# Antibody design at a helical site on a MaoC family dehydratase

An arginine supplied the only positive charge in a largely helical site on a MaoC family dehydratase from Acholeplasmatales, here the target of an antibody Fv. All structures and outcomes described below were predicted by a model, and none was measured in an experiment.

Target sequence: MGVETYRGAMPWYRMTNSDVGHLVVREGSHRRKLDTAHGCRTWCFGRHPSHCHVSWRAVTNVSSFYFSYKEEARMIETMQHGDERRYTRTITTEDVLMFGRVTEDMNPAHFDPAYAAQTPFGKPIVHGMLVGALFSRIFGLEYPGEGTIYCSQTLKFRKPVYPDTALEVVVRVTELNRERNRVTFLTEVYDADGACVLTGEAILMPPRRLAP

Starting design: VH: EVQLQQSGPELVQPGASVKISCKTSGYSFIKYSIHWVKQSHGKSLEWIGGILPLYDSASYKQSFKDKATLTVDKSSSTAYMELNSLTSEDSAVYYCATPSFKYWGQGTLVTVSA VL: DILLTQSPAILSVSPGERVSFSCRASQSVSLFLHWFQQRINGSPRLLIEYADFLASGIPSRFSGSGSGTDFTLTINSVESEDIADYYCQQTYELPLTFGSGTKLEIK

Here is the predicted structure of the unmutated complex.
């Protein structure tokens, strides 16, 4: 006795915490990690285990939850008006230097303290396009996720951003065109005081299943 | 080719003023700051300030705020630094330089004789 | 004001030797530290910008490293034309400041 099995209808609890894609019973637990969420494997409900993978386990509760916890890339049919994702990011002076080197945009407005001291901003500011780049991570990794194509992005820069300050990046679905497989997002960035520093719209093409 | 050509040496009396020029060529004068740097004999370099011709605006190190005045003449692409109330501590070589300090003038020796 | 302390004050080496110059900042300057060479009777010459980027026209025997408060300029194989004073400079915040300098002598 003492053997735990998967139950296709009850997703919590069951998936091993494996580390490496083998089955396991719950051994107590998960390693408490909060895990791991990323890099999940696809489980196959009701299918022969040799064709699916796992990790999973389990952790007892966590393994079942794991399966339901995994965020698969979203097709437009599962998306809703008002769906939102957000995260916090701090752009460092090292990030600005790397962006300037990669883009060859070494404009003194971003690097010359004497120039900046004579403007209302007082210090060099982050490249507006670097702030605008912060949405891409959400779309490509989280929502809609892998397989998404970034079609267009508008940007309106409302307030300067200084390095080493916290930013909150927000995207929210404002329009779904299911016939054309296009989702429009409001895309905004806020500073630590809650002021909107950047606003705009993105149009994305979520992944689609191929026709049978 | 970018060039910064400074005015020649100055020998001046204590209490007087001197105005050093830095004529530039080979780049867009209006868009880039000109920095000024002091080097006393046997000592390190000391940033005095910078001026951005686009805004006709200058920033100064605090210790030079009452000593130096930075100006530009946009029509001749020339930056100027005036040093007032000279003392023997103002005897030094003075340089102008472009942003990032890639290009420097040849230096102007100022000697304040007792 | 950010103080830049260079050590040692004098380096004496033989031609062909590897030499390193140290610059320590009194607070972090991130990567906004630059290196200059000044030969006798000459104007300063930019060698390295932003800690490790070799300026155009500078021989590849020069290199820079470091971040934050500790920075190093290195000459892999010293040549007689490298006899000069070497200065670090920070451009992280105003006022811009230079280090005290290190003189390189050839034995």
């Amino acid at each position: 006795m003492g053997v735990e099995t998967y139950r296709g209808a009850m997703p919590w609890y069951r998936m091993t915490n494996s580390d490496v894609g083998h089955l396991v019973v719950r051994e107590g637990s998960h390693r408490r990690k909060l895990d791991t969420a990323h890099g999940c494997r696809t489980w196959c409900f009701g299918r022969h285990p040799s064709h699916c993978h796992v990790s999973w386990r389990a952790v007892t509760n966590v393994s079942s939850f794991y399966f339901s916890y995994k965020e698969e890339a979203r097709m437009i049919e599962t998306m809703q008006h008002g769906d939102e994702r957000r995260y916090t990011r701090t752009i460092t002076t090292e990030d600005v230097l790397m962006f300037g080197r990669v883009t060859e945009d070494m404009n003194p407005a971003h690097f010359d303290p004497a120039y900046a001291a004579q403007t209302p901003f007082g210090k060099p500011i982050v490249h507006g396009m670097l702030v605008g780049a912060l949405f891409s991570r959400i779309f490509g990794l989280e929502y809609p996720g892998e397989g998404t194509i970034y079609c267009s992005q508008t940007l309106k820069f409302r307030k300067p951003v200084y390095p080493d300050t916290a930013l909150e990046v927000v995207v929210r679905v404002t329009e779904l065109n299911r016939e054309r497989n296009r989702v429009t997002f409001l895309t905004e960035v806020y500073d630590a005081d809650g002021a909107c520093v950047l606003t705009g719209e993105a149009i994305l093409m979520p992944p689609r299943r191929l026709a049978p | 080719e970018v060039q910064l050509q400074q005015s020649g040496p100055e020998l001046v009396q204590p209490g007087a003023s001197v105005k050093i020029s830095c004529k530039t060529s080979g780049y867009s004068f209006i868009k880039y700051s000109i920095h000024w740097v002091k080097q006393s004999h046997g000592k390190s370099l000391e940033w005095i300030g910078g001026i951005l011709p686009l805004y006709d605006s200058a920033s100064y190190k605090q210790s030079f705020k009452d000593k130096a005045t930075l100006t530009v003449d946009k029509s001749s692409s020339t930056a100027y630094m005036e040093l007032n109330s000279l003392t023997s501590e103002d005897s030094a070589v003075y340089y102008c330089a472009t942003p990032s300090f890639k290009y420097w003038g040849q230096g102007t020796l100022v000697t304040v004789s007792a | 004001d950010i103080l830049l302390t260079q050590s040692p004050a004098i380096l004496s080496v033989s031609p062909g030797e590897r030499v390193s110059f140290s610059c320590r900042a009194s607070q972090s300057v991130s990567l906004f530290l630059h290196w200059f060479q000044q030969r006798i009777n000459g104007s300063p010459r930019l060698l390295i910008e932003y800690a490790d980027f070799l300026a155009s026209g500078i021989p590849s025997r020069f290199s820079g490293s470091g971040s934050g408060t500790d920075f190093t300029l290195t000459i892999n194989s010293v040549e007689s034309e490298d006899i000069a004073d070497y200065y670090c400079q920070q451009t992280y915040e105003l006022p811009l400041t230079f280090g005290s300098g290190t003189k390189l002598e050839i034995k």

Numbering is sequential along each chain and follows no antibody scheme. Antibody residues are marked VH or VL, and all others belong to the target.

In the starting design, that arginine, Arg101, formed a salt bridge with VL Asp52 and a hydrogen bond with the backbone of VL Tyr50, which also lay against Leu97 and Met106. VL Ser30 hydrogen-bonded to Thr93, VL Leu31 met Glu94 and Leu97, VL Phe32 rested on Thr93 and Phe111, and VL Leu94 covered Pro113 and Ala114. In CDR-H2, VH Leu52 leaned on Tyr115, while Gln118 lay against VH Ser57 and hydrogen-bonded to VH Ser59.

Each candidate was made from, and compared with, the baseline: the best design up to that point.

## 1. VL position 31

Tyrosine in place of VL Leu31 left the modelled interface about as good as before. The new CDR-L1 side chain lay against Glu94 and Leu97, just as the leucine had. Either residue apparently offered enough nonpolar surface for this patch, and the larger ring added no clear benefit. The leucine stayed.

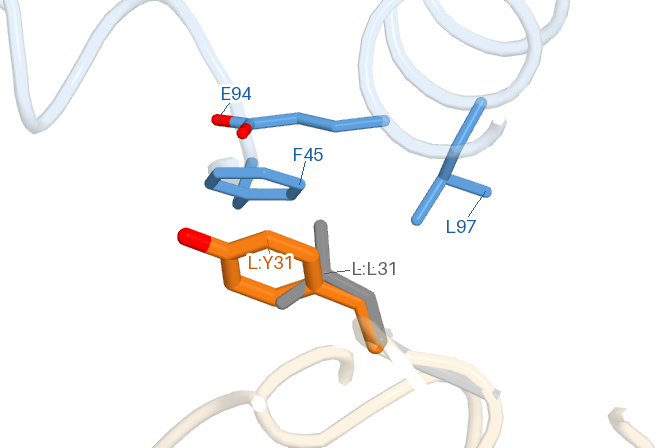
Tyrosine in place of VL Leu31 is shown near Glu94 and Leu97, with the old binder laid onto the new pose, the old side chain gray, the new one orange and target residues blue. In every panel, a dashed line is a polar contact in that particular model; the text counts only contacts that most of the models share.

## 2. VH position 33 and VL position 94

Arginine in place of VH Ser33, together with asparagine in place of VL Leu94, brought a large predicted loss. The serine in CDR-H1 had only grazed Tyr115, while the leucine in CDR-L3 had covered Pro113 and Ala114. The model could not place this candidate reliably, so its contacts were unknown. A polar amide may have suited that nonpolar patch poorly, or the long, charged arginine may have lacked room. Neither change was kept.

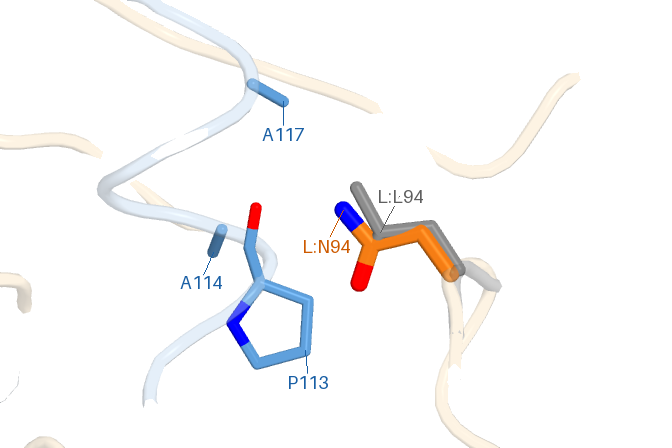
Asparagine in place of VL Leu94 appears beside Pro113, Ala114 and Ala117, with the candidate laid onto the earlier design's pose.

## 3. VL position 53

With histidine in place of VL Phe53, the predicted effect was neutral. Both rings made only marginal contact with Arg101 from CDR-L2, which may explain why the exchange mattered little. Elsewhere, VL Tyr92 settled against Thr93 without an overall benefit, and the starting design remained the baseline.

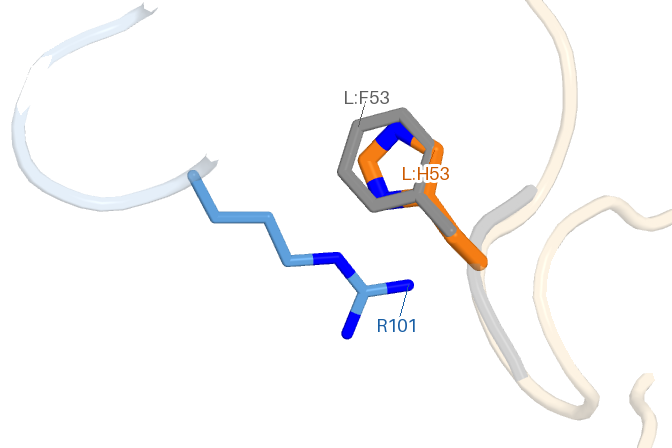
Histidine in place of VL Phe53 is drawn with Arg101.

## 4. VL position 32

Threonine in place of VL Phe32 made the antibody less likely to bind, by the model. The phenylalanine had reached from CDR-L1 to Thr93 and Phe111, and no dependable binding geometry emerged without it. A short, partly polar side chain probably could not replace the broad ring against these residues. The phenylalanine was retained.

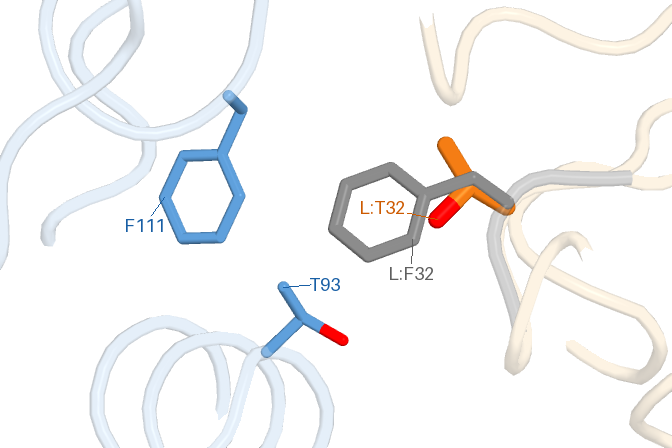
Threonine in place of VL Phe32 is shown with Thr93 and Phe111.

## 5. VH position 57 and VL position 92

This candidate carried glycine in place of VH Ser57 and leucine in place of VL Tyr92, and the modelled interface improved. In CDR-L3, the tyrosine had skimmed Thr93, Pro113 and Asp164, whereas the leucine sat firmly against Thr93. In CDR-H2, glycine gave up most of the serine's contact with Gln118, but VH Tyr55 came to rest against that residue.

Leucine may have fitted the threonine's methyl group more closely, and glycine may have let its loop adjust, but their contributions could not be separated. Both changes entered the baseline.

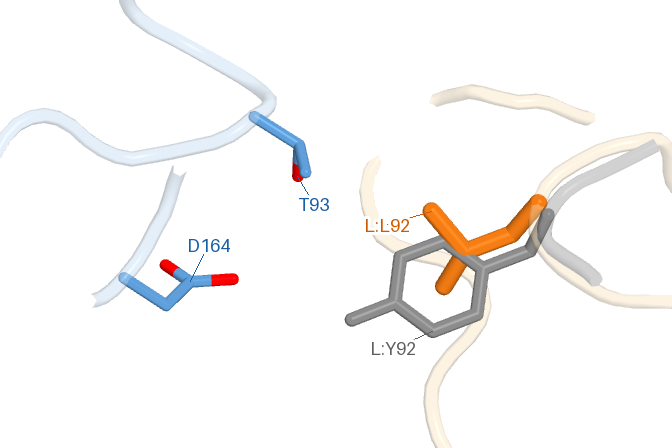
Leucine in place of VL Tyr92 appears with Thr93 and Asp164.

## 6. VL positions 49 and 94

Aspartate in place of VL Glu49, combined with threonine in place of VL Leu94, was expected to reduce affinity sharply. The glutamate, a framework residue, had been just within reach of Arg101, and the leucine had lain over Pro113 and Ala114. The candidate's position on the target was uncertain. Shortening the acid could have drawn its charge away from the arginine, while threonine offered less nonpolar surface than leucine. Both changes were dropped.

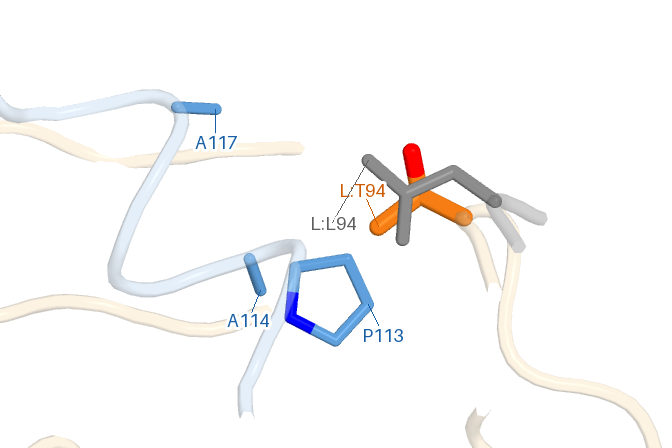
Threonine in place of VL Leu94 is drawn near Pro113, Ala114 and Ala117.

## 7. VL positions 92 and 94

With tryptophan in place of VL Leu92 and tyrosine in place of VL Leu94, the modelled interface deteriorated badly. The first leucine had met Thr93, and the second Pro113 and Ala114. Two bulky rings may have crowded CDR-L3 against these helical surfaces, although there was no trustworthy structure to confirm this or single out either ring. The baseline kept both leucines.

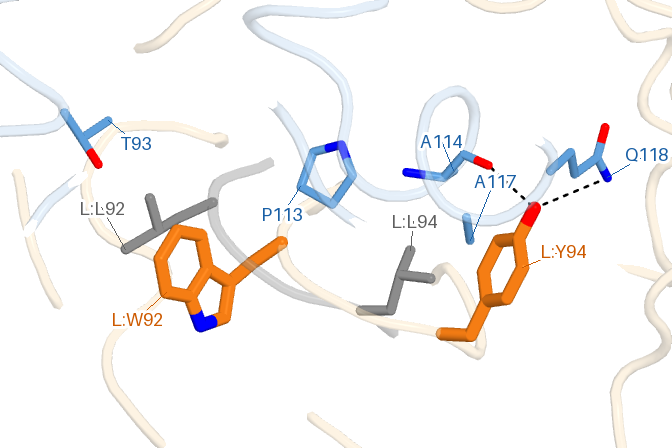
Tyrosine in place of VL Leu94 and tryptophan in place of VL Leu92 are shown with Thr93, Pro113, Ala114, Ala117 and Gln118.

## 8. VH position 35

Lysine in place of VH His35 had a negative predicted effect. The histidine in CDR-H1 had only brushed Asp112 and Ala114. Lysine formed a salt bridge with Asp112, and VH Trp47 gained contact with Ala114, so the contacts alone did not explain the loss. Possibly, stripping water from the charges and restraining a flexible lysine cost more than the bridge returned. The histidine stayed.

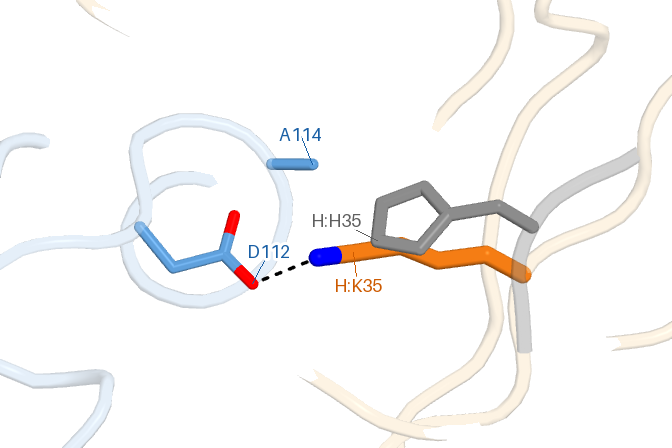
Lysine in place of VH His35 appears beside Asp112 and Ala114.

## 9. VL positions 32 and 49

Leucine in place of VL Phe32 and isoleucine in place of VL Glu49 together produced a large predicted loss. The model found no convincing placement for the candidate. One change removed the aromatic ring that had met Thr93 and Phe111, and the other removed a negative charge near Arg101. The result agreed with candidate 4 in suggesting that the ring mattered, but the framework change could also have been responsible. Neither was carried forward.

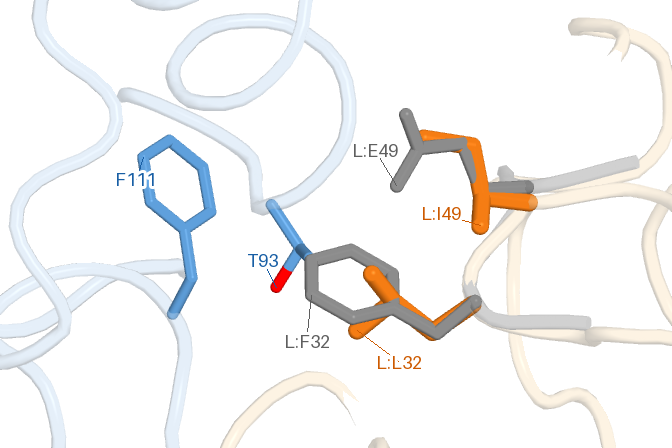
Leucine in place of VL Phe32 and isoleucine in place of VL Glu49 are drawn with Thr93 and Phe111.

## 10. VH positions 33 and 55

Threonine in place of VH Ser33, paired with phenylalanine in place of VH Tyr55, was expected to enhance affinity. The serine had made slight contact with Asp112 in the baseline, and the threonine lightly touched both Asp112 and Tyr115. The phenylalanine kept the tyrosine's contact with Gln118 but lost that with Thr119.

These small shifts did not clearly account for the gain. Adding a methyl group and removing a hydroxyl may have made this surface easier to bury. Both changes joined the baseline.

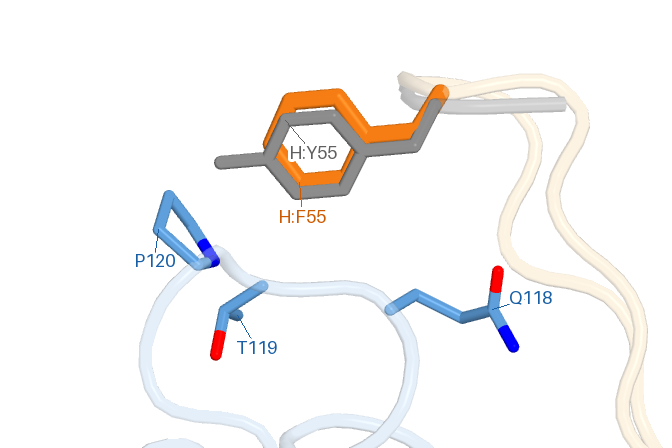
Phenylalanine in place of VH Tyr55 is shown near Gln118, Thr119 and Pro120.

## 11. VH position 57 and VL position 50

A candidate with leucine in place of VH Gly57 and leucine in place of VL Tyr50 was far less likely to bind, by the model. The CDR-L2 tyrosine had spanned Leu97, Met106 and Phe111 while its backbone bonded to Arg101, and the glycine had scarcely reached Gln118. The new contacts could not be assigned with confidence. Leucine may have been too small for the tyrosine's hydrophobic patch, too large for the glycine's place in CDR-H2, or both. The baseline was unchanged.

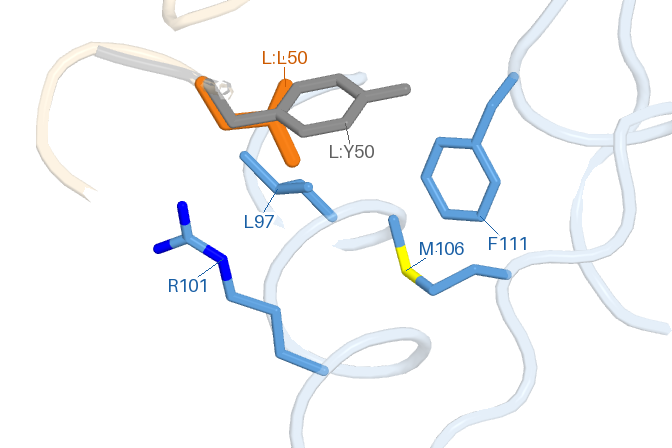
Leucine in place of VL Tyr50 appears with Leu97, Arg101, Met106 and Phe111, with the candidate laid onto the earlier design's pose.

## 12. VH position 33 and VL position 49

For glutamate in place of VH Thr33 with aspartate in place of VL Glu49, the predicted effect was strongly negative. Where threonine had made only light contacts, the new glutamate pressed against Ala114 and Tyr115 and hydrogen-bonded to the Tyr115 backbone. It also brought a negative charge close to Asp112, and repulsion plausibly outweighed those additions.

VL Asp49 remained at the fringe of Arg101, but it had also been present in candidate 6 and could have shared the blame. Neither change was kept.

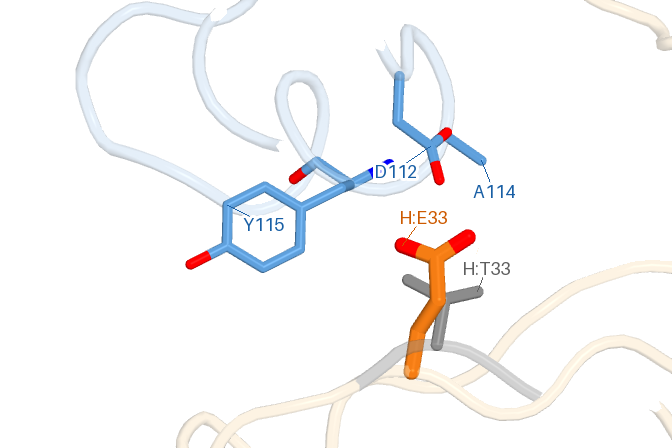
Glutamate in place of VH Thr33 is drawn with Asp112, Ala114 and Tyr115.

## 13. VH position 52

Valine in place of VH Leu52 brought a large predicted gain. The shorter CDR-H2 side chain stayed against Tyr115 and gave up the leucine's contact with Gln118. Around it, VH Thr33 formed a hydrogen bond to Asp112 and VH Phe55 closed onto Tyr115. Removing a single carbon apparently let these neighbours approach the target more closely. This candidate became the baseline.

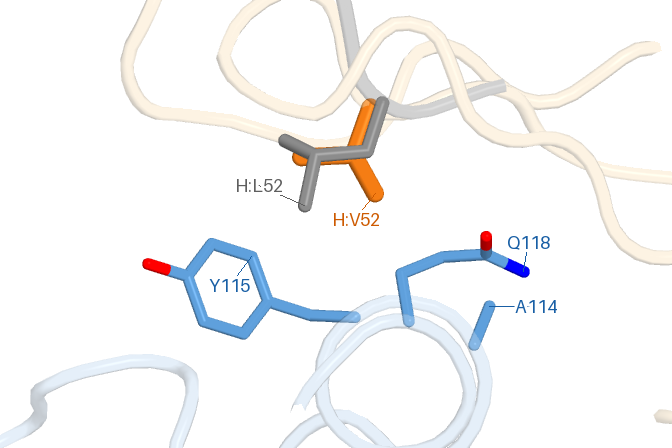
Valine in place of VH Leu52 is shown beside Ala114, Tyr115 and Gln118.

## 14. VL position 96

Phenylalanine in place of VL Leu96 left predicted binding essentially unchanged. The ring in CDR-L3 rested on Pro113, which the leucine had hardly reached. Arg101 gained a salt bridge with VL Glu49 and closer contact with VL Phe53, but VL Leu92 lost its hold on Thr93. These shifts may have cancelled out, and the change was not adopted.

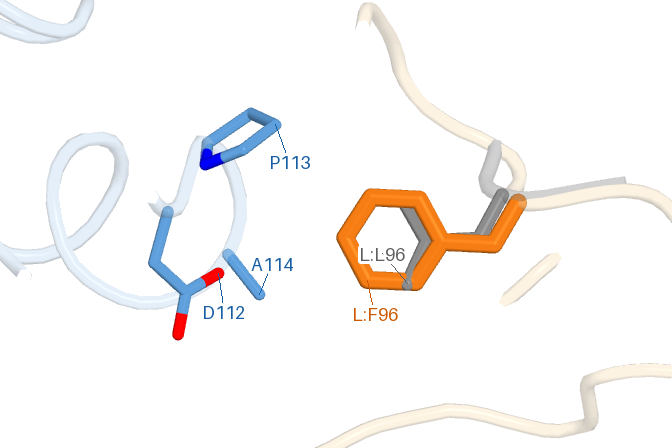
Phenylalanine in place of VL Leu96 appears with Asp112, Pro113 and Ala114.

## The resulting design

Candidate 13 was the best overall, a large predicted gain over the start, and its interface was modelled with confidence. It carried threonine in place of VH Ser33, valine in place of VH Leu52, phenylalanine in place of VH Tyr55, glycine in place of VH Ser57 and leucine in place of VL Tyr92.

Final design: VH: EVQLQQSGPELVQPGASVKISCKTSGYSFIKYTIHWVKQSHGKSLEWIGGIVPLFDGASYKQSFKDKATLTVDKSSSTAYMELNSLTSEDSAVYYCATPSFKYWGQGTLVTVSA VL: DILLTQSPAILSVSPGERVSFSCRASQSVSLFLHWFQQRINGSPRLLIEYADFLASGIPSRFSGSGSGTDFTLTINSVESEDIADYYCQQTLELPLTFGSGTKLEIK

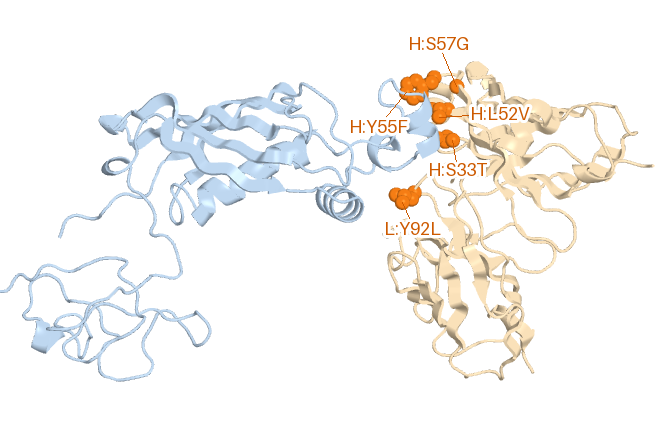
The whole final complex is shown with the target pale blue, the binder pale orange and the side chains that differ from the start as orange spheres.

## What the predictions favored

On VL, the predictions favored keeping aromatic rings over the hydrophobic surface: VL Phe32 against Thr93 and Phe111, and VL Tyr50 against Leu97 and Met106. Medium-sized aliphatic residues suited CDR-L3, with VL Leu92 on Thr93 and VL Leu94 on Pro113 and Ala114. The salt bridge from VL Asp52 to Arg101 and the hydrogen bond from VL Ser30 to Thr93 persisted, though neither position was varied. VL positions 31, 53 and 96 each tolerated an alternative without benefit.

On VH, they favored compact side chains: VH Thr33 bonding to Asp112, VH Val52 against Tyr115, and VH Gly57 in the loop. Alongside these, VH Phe55 covered Tyr115, Gln118 and Thr119, while VH Ser59 and the backbone of VH Ala58 hydrogen-bonded to Gln118.

The predictions disfavored candidates that put a charge at VH position 33 or 35, removed the ring of VL Phe32 or VL Tyr50, or replaced VL Leu94 or VL Glu49. Much of this evidence came from paired changes, and only the gain at VH position 52 and the losses at VH position 35 and VL position 32 were isolated. Close fit appeared to matter more than added contacts, since even a new salt bridge could accompany a predicted loss.